# Editing a nanobody against Thauera Imm1

The starting design was a 125-residue nanobody modelled against a mostly helical face of the immunity protein Imm1 from Thauera. CDR3 supplied most of the interface, helped by CDR1 and the N-terminus.

Target sequence: MVFKFILALLTNDVLASFLMKWNVQWSDWNSVFERNVATSNEAFTLLDEVRDTAKIPAIVEFFNHEGVSLGIGIGREKTVLTFQKSNDPPYFISIGESNSSGTTTFCYGTEESEYLERNLVDLDSGFRAVQEFLLSGEMPRTLQWEML

Starting design: QVQLQESGGGLVQAGGSLRLSCAASGRTKNIRAMGWFRQAPGKEREFVATIGVSDGSTYYTDSVKGRFTISRDNAKNTVYLQMNSLKPDDTAVYYCAALHDYLTITTDPKYYSYWGQGTQVTVSS

Backbone model:
Amino acid sequence: MVFKFILALLTNDVLASFLMKWNVQWSDWNSVFERNVATSNEAFTLLDEVRDTAKIPAIVEFFNHEGVSLGIGIGREKTVLTFQKSNDPPYFISIGESNSSGTTTFCYGTEESEYLERNLVDLDSGFRAVQEFLLSGEMPRTLQWEML
Amino acid sequence: QVQLQESGGGLVQAGGSLRLSCAASGRTKNIRAMGWFRQAPGKEREFVATIGVSDGSTYYTDSVKGRFTISRDNAKNTVYLQMNSLKPDDTAVYYCAALHDYLTITTDPKYYSYWGQGTQVTVSS
């Protein structure tokens, strides 16, 4: 009852900003890193910090308060995105334009994980998808996705 | 973080001119483009002009072409909007915004991650 009353007093933009705090996680071989961000400015500043300081390419994963997450690969000329609606399946991965059977790597959970080149998208598309996720908390509609 | 500070707004008669400035500070090396958006009362924020940081390319919304000129001082990380032949319809809060270098240039305000506080421009009849 009280929670519904408080939500009714907030505008959609203010509510999203106030409640849509993201816990952000990434790693290298040795360490797991974690930050909380509240705004797009903070999120993109953090992605720049990862780009500038990461020893190896890494998946940076944004979790909202409901456990919905978007992951984005940082450190290569192309990126890959992952999405989940909960801690349980199904899990989703971006679909790119490459027909290559090749692979690349991004560090996830302190391990280098392989990703198919067919799942890579350009950085512009990936970062538009991040911004859409930060605004809505939903699967970005500007990418095509397949189930893992 | 990137911080943007606008200045130069004010009150001007129709037909007059104003020059807006936006100084960028902080983590500015990762900016693709800087530009201006405006928001009139009761309306959505709309694109006015943008300039690419590396190539100096400029883009304008149709209603300001020939009247407004965007320019950049690379040494000071500052962009300017020279607004000539002002009309009452140009009355709005003008916002400086910056586009992250991972993105290609766009006129959609949704994809701009860095914003100033805005400066009021009022054009009287």

Numbering is sequential along each chain, with no antibody scheme applied. CDR3 lay across target Phe44, Phe127 and their neighbours, while CDR1 faced the acidic target residues Asp48, Glu49 and Asp52. All structures and outcomes were computed by predicting and comparing interfaces, and none was measured.

## Round 1: p.Thr104Glu

As a variant of the starting design, p.Thr104Glu was a stronger predicted binder and became the current lead. Glutamate kept threonine's packing and backbone hydrogen bond with target Asp124 but lost the side-chain bond. Binder Tyr102 also lost its hydrogen bond to target Arg51. These losses did not explain the gain.

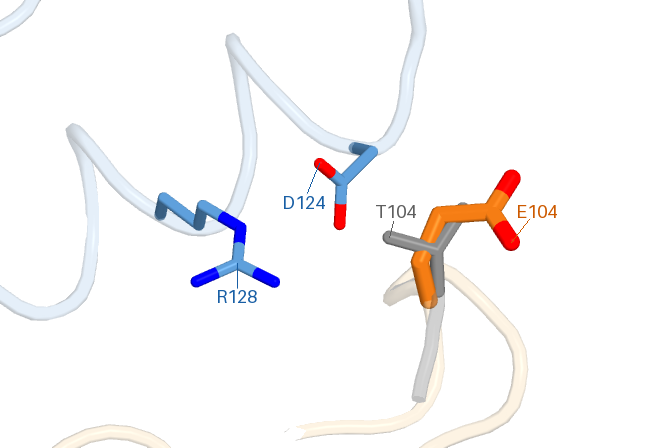
p.Thr104Glu beside target Asp124 and Arg128, with the old side chain gray, the new one orange and target residues blue. Throughout, dashed lines are the polar contacts of just the one model drawn; the text goes by what most predictions agree on, which may be fewer bonds.

## Round 2: p.Thr107Pro

For predicted binding, p.Thr107Pro was detrimental, and it was dropped. Neither residue touched the target steadily, and other binder residues actually gained contacts. Proline restricts the backbone, so the cost may have lain in the shape of CDR3.

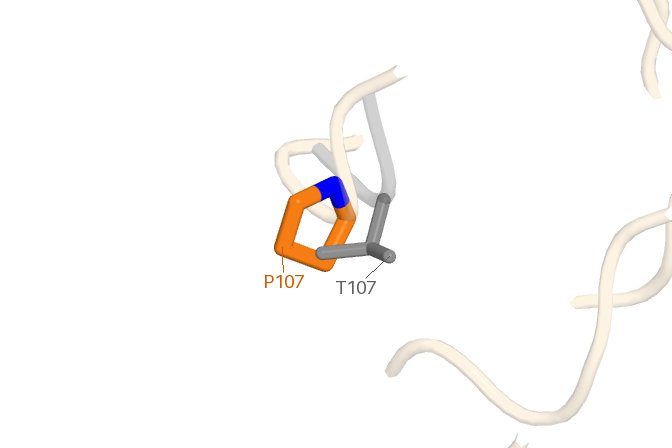
p.Thr107Pro, with no target residue near enough to draw.

## Round 3: p.Lys110His

The p.Lys110His form was predicted to grip far less tightly and was discarded. Lysine had made a salt bridge with target Glu132, a backbone hydrogen bond to Gln131 and a contact with Leu135. The variant could not be placed reliably. Perhaps a short, rigid ring fitted poorly where a long, flexible chain had lain.

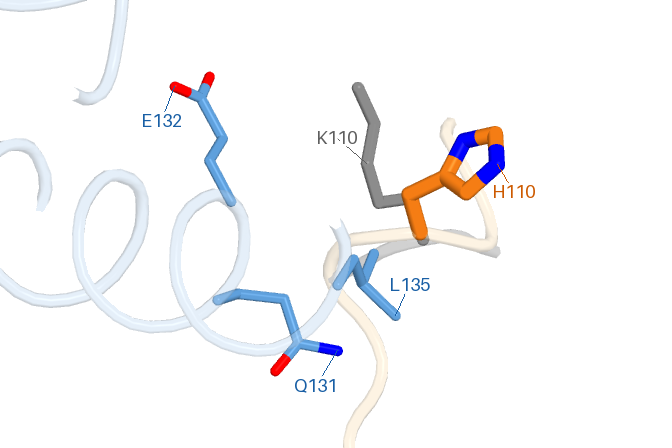
p.Lys110His with target Gln131, Glu132 and Leu135.

## Round 4: p.Leu103Asn + p.Glu104Asp + p.Ser113Met

Against the current lead, this variant bound far more weakly in the prediction and was dropped. It had no dependable pose. Binder Leu103 had rested on target Phe127 and Arg128, where polar asparagine might pack poorly. Shortening the acid beside target Asp124, or adding bulk near target Ser40 and Phe44, could also have hurt.

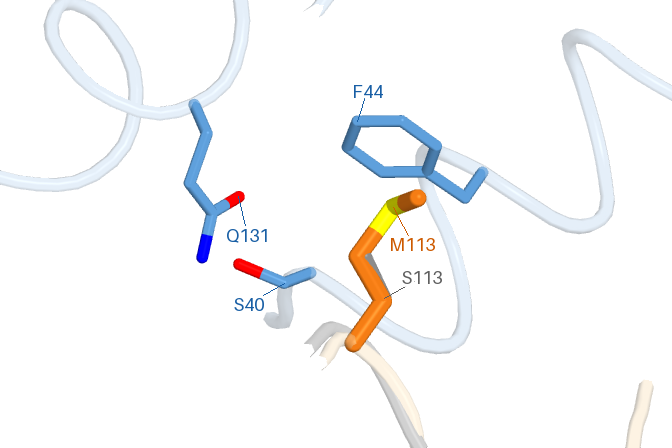
p.Ser113Met laid onto the earlier pose, with target Ser40, Phe44 and Gln131.

## Round 5: p.Asn30Lys + p.Leu103Ile + p.Ser113Tyr

Taken together, these edits appeared to strongly disfavor modelled binding and were not kept. The binder's placement was uncertain. Its Asn30 had hydrogen-bonded to target Asp48 and Arg51, and lysine might repel that arginine. As in round 4, binder Leu103 was replaced and position 113 grew much larger, so no single cause could be assigned.

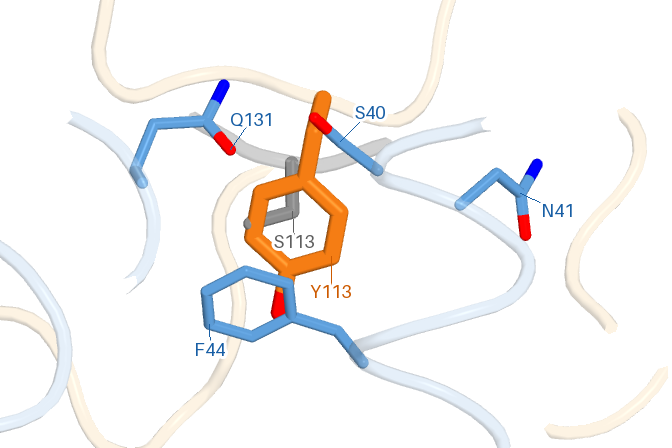
p.Ser113Tyr with target Ser40, Asn41, Phe44 and Gln131.

## Round 6: p.Ser113Asn

The p.Ser113Asn variant was a stronger computed binder and became the current lead. Asparagine preserved the backbone pairing with target Asn41 and the packing on Phe44, and turned a simple contact with target Ser40 into a hydrogen bond. Its compact amide probably suited this polar spot by reaching the hydroxyl without crowding it.

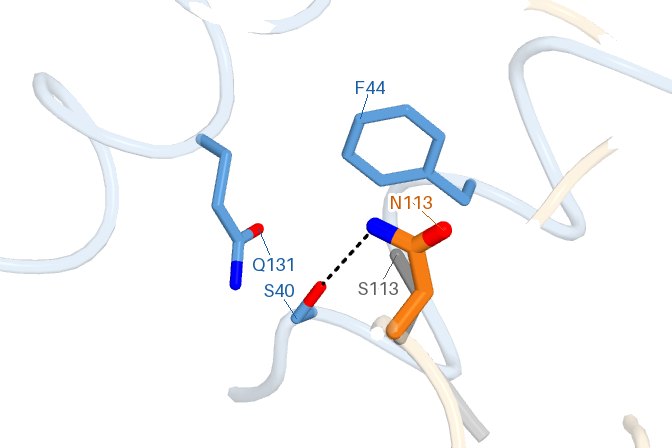
p.Ser113Asn with target Ser40, Phe44 and Gln131.

## Round 7: p.Tyr102Asn

For predicted binding, p.Tyr102Asn was severely detrimental, and the current lead stayed. Tyrosine had lain against target Arg51 and Phe127, both natural partners for an aromatic ring. Losing that surface may have mattered in this sequence context, but no reliable pose emerged to confirm it.

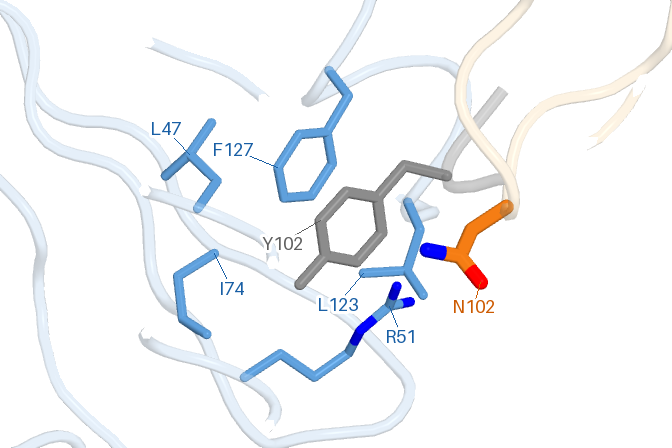
p.Tyr102Asn laid onto the earlier pose, near target Arg51, Leu123 and Phe127.

## Round 8: p.Asp101Glu + p.Leu103Lys + p.Tyr111Met

This form was predicted to hold the target far less tightly and was dropped. Its pose was unresolved. Binder Asp101 had paired with target Arg51, while binder Tyr111 had covered target Arg128, Gln131 and Glu132, hydrogen-bonding to the last. Losing that ring, or putting positive Lys103 beside target Arg128, might each have contributed.

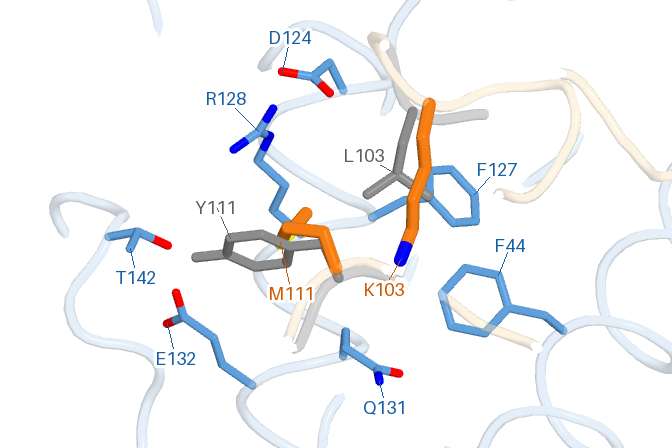
p.Tyr111Met and p.Leu103Lys laid onto the earlier pose, near target Phe127, Arg128, Gln131 and Glu132.

## Round 9: p.Asn30Asp + p.Asp101Leu + p.Tyr114Trp

Compared with the current lead, this variant had far weaker computed binding and was set aside. No trustworthy pose emerged. The edits put an acid near target Asp48, removed the acid paired with target Arg51 and enlarged the ring against target Asn41. Charge mismatch was a plausible cause, though not an isolated one.

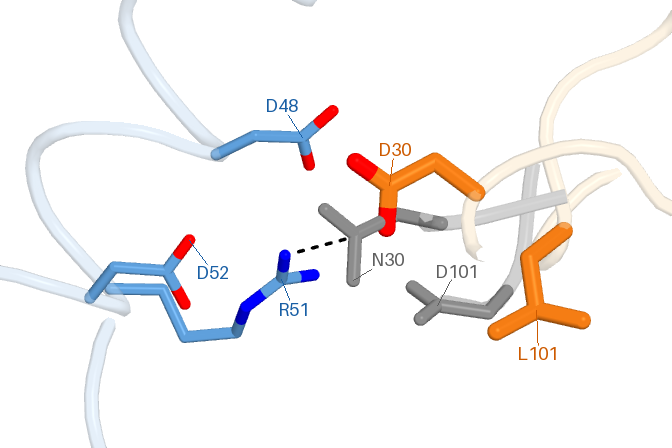
p.Asn30Asp and p.Asp101Leu with target Asp48, Arg51 and Asp52.

## Round 10: p.Lys29Ala + p.Ile105Val + p.Tyr114Phe

As a set, these edits appeared to greatly disfavor predicted binding and were dropped. Binder Ala29 lost lysine's salt bridge to target Asp52, and binder Arg27 lost its own to target Asp48. Binder Val105 gave up only a glancing contact with target Arg128, and Phe114 still met target Asn41. Weaker charge pairing by CDR1 may have contributed.

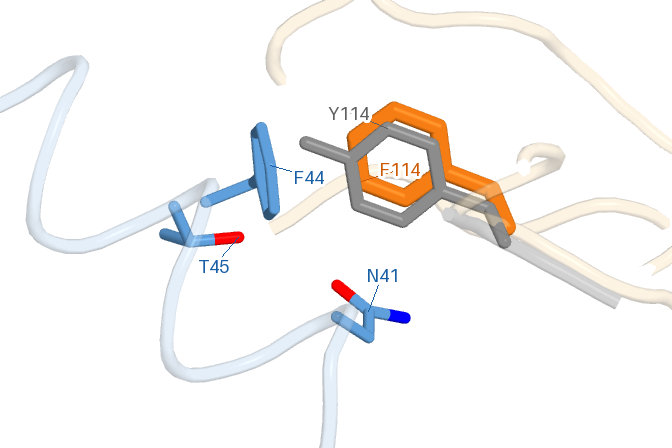
p.Tyr114Phe with target Asn41, Phe44 and Thr45.

## Round 11: p.Asp101Glu + p.Tyr102Asn + p.Lys110Met

This variant was a stronger predicted binder, and all three edits entered the current lead. Binder Met110 kept the backbone bond to target Gln131 and packed against Glu132 and Leu135, suggesting that a flexible chain could serve there without a charge. Binder Asn102 lay on target Leu123 and Phe127, while binder His100 gained packing on Phe127 and a hydrogen bond to target Asp48.

There were apparent costs. Binder Glu101 sat near like-charged target Asp48 instead of pairing with Arg51, and binder Arg27 and Lys29 lost salt bridges. Since p.Tyr102Asn alone had fared badly, its effect evidently depended on the accompanying edits.

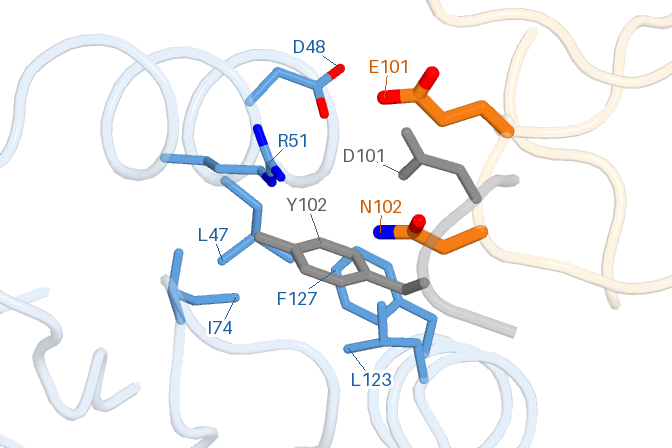
p.Tyr102Asn and p.Asp101Glu near target Asp48, Arg51, Leu123 and Phe127.

## Round 12: p.Glu101Arg + p.Asn113Leu + p.Tyr114Arg

For modelled binding, this combination was highly detrimental, and it was discarded. Binder Arg101 paired with target Asp52 but approached positive Arg51, and binder Arg114 hydrogen-bonded to target Asn41. The pose shifted: binder Leu113 lacked asparagine's bonds to target Ser40 and Asn41, and binder Val2 lost its bond to Asn41. The new polar contacts apparently could not compensate.

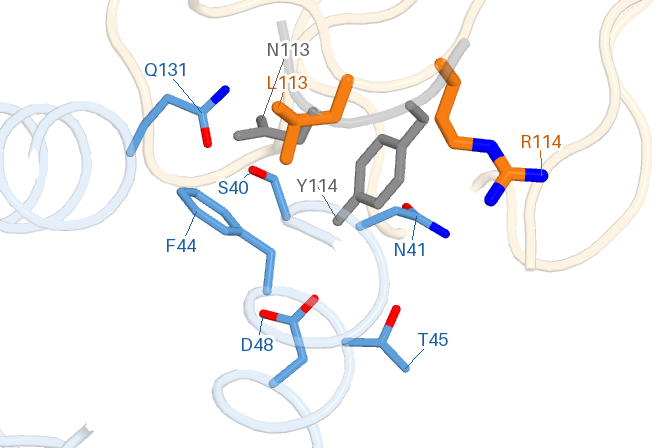
p.Asn113Leu and p.Tyr114Arg near target Ser40, Asn41 and Phe44.

## Round 13: p.Arg27Lys

The p.Arg27Lys form was predicted to grip less tightly and was not kept. Arginine had formed a salt bridge with target Asp52, whereas lysine found no steady partner. Positive charge alone seemed insufficient to hold that contact.

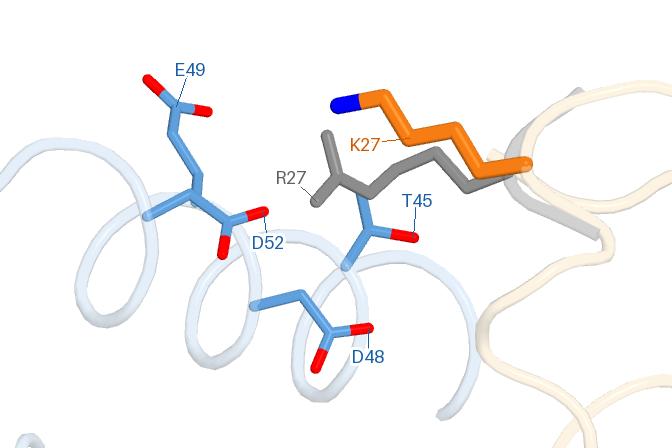
p.Arg27Lys with target Thr45, Asp48, Glu49 and Asp52.

## Round 14: p.Arg27Gln

The p.Arg27Gln variant and the current lead were predicted to bind about equally, and arginine stayed. Glutamine only grazed target Thr45, so the bridge to target Asp52 appeared dispensable and its loss could not fully explain round 13. Binder Asn30 gained hydrogen bonds to target Asp48 and Arg51, possibly compensating; with lysine it had gained only the former.

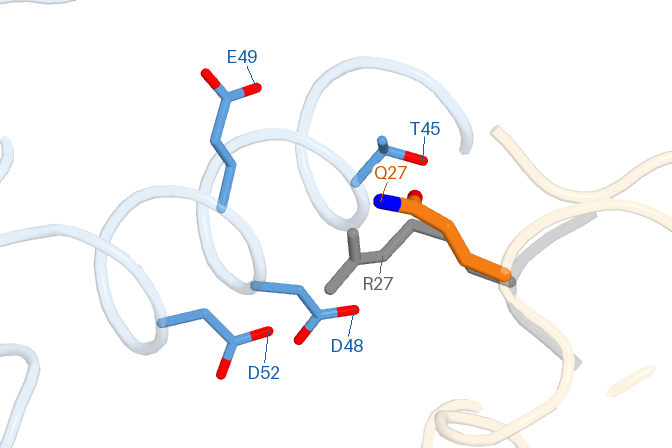
p.Arg27Gln with target Thr45, Asp48, Glu49 and Asp52.

## Round 15: p.His100Asn + p.Glu104Gln + p.Thr106Pro

Together, these edits appeared to sharply disfavor computed binding and were dropped. The binder adopted a different pose. Its His100 had spanned target Phe44, Asp48 and Phe127, whereas asparagine merely brushed target Glu111 and Ser113. Binder Gln104 and Pro106 made no lasting contact. Losing the central ring or stiffening the loop might have displaced CDR3.

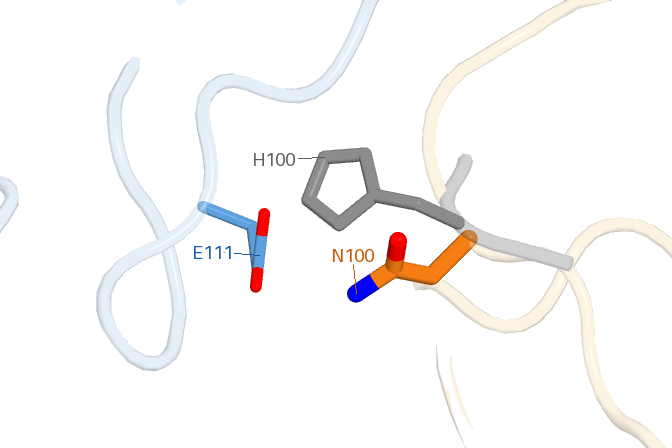
p.His100Asn near target Glu111, with the old binder laid onto the new pose.

## Round 16: p.Asn30Ser

The p.Asn30Ser variant was a stronger predicted binder and became the current lead. Asparagine had only rested against target Asp48, while serine hydrogen-bonded to it. The small hydroxyl was probably better placed to meet the carboxylate.

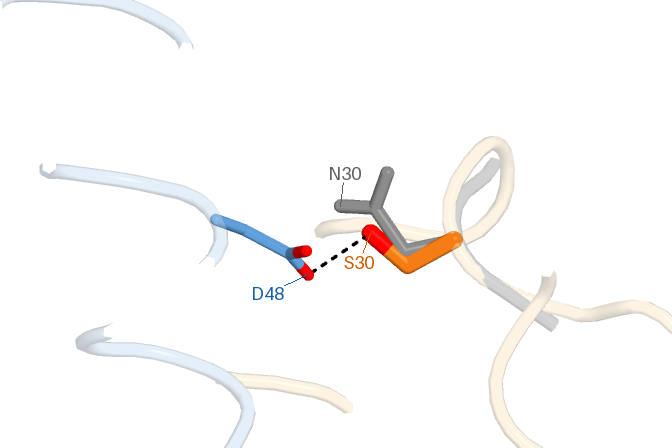
p.Asn30Ser with target Asp48.

## Round 17: p.Tyr111Gln

For predicted binding, p.Tyr111Gln was strongly detrimental, and it was rejected. Tyrosine had covered target Arg128, Gln131 and Glu132 and hydrogen-bonded to Glu132, but glutamine scarcely reached target Gln131 and Leu135. New hydrogen bonds from binder Asn102 did not offset this, suggesting that the broad ring was an important anchor.

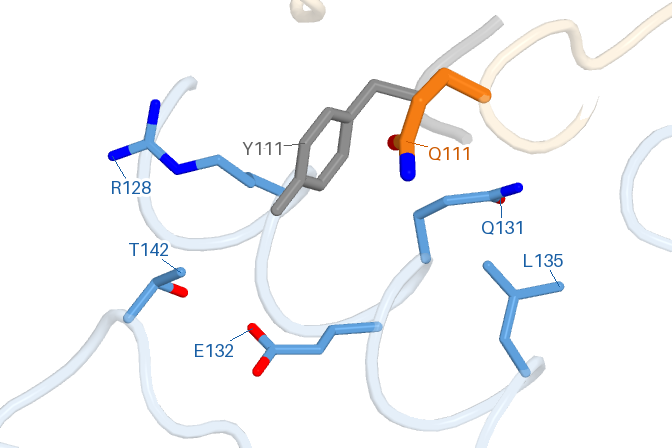
p.Tyr111Gln near target Arg128, Gln131, Glu132 and Leu135.

## The resulting design

The best design came from round 16 and carried p.Asn30Ser + p.Asp101Glu + p.Tyr102Asn + p.Thr104Glu + p.Lys110Met + p.Ser113Asn. It was predicted to bind far better than the start, with a confidently modelled interface in which binder Glu101 paired with target Arg51.

Final sequence: QVQLQESGGGLVQAGGSLRLSCAASGRTKSIRAMGWFRQAPGKEREFVATIGVSDGSTYYTDSVKGRFTISRDNAKNTVYLQMNSLKPDDTAVYYCAALHENLEITTDPMYYNYWGQGTQVTVSS

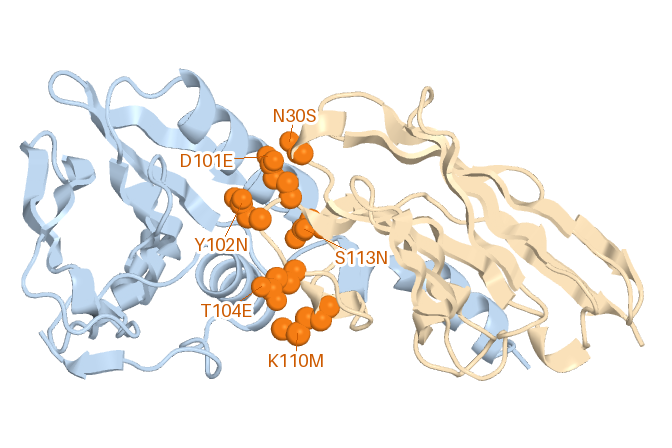
The final complex, with the target pale blue, the binder pale orange and side chains that differ from the start as orange spheres.

## What Imm1 wants from a binder

The predictions favored a CDR3 core with His100 against target Phe44, Asp48 and Phe127, hydrophobic Leu103 on target Phe127 and Arg128, and aromatic Tyr111 reaching target Glu132. Of these, only Tyr111 was tested alone.

Around that core, they favored compact hydrogen-bonding side chains: binder Ser30 for target Asp48 and binder Asn113 for target Ser40. Binder position 110 suited a long, flexible chain, 104 preferred glutamate to threonine, and every lead kept an acid at 101. Asparagine at 102 succeeded only alongside Glu101 and Met110.

In the binder, the predictions argued against Lys27, Pro107, His110 and Gln111. Bulky hydrophobic residues at 113 and replacements of Leu103 also fared poorly, though these were tried only in combination with other edits.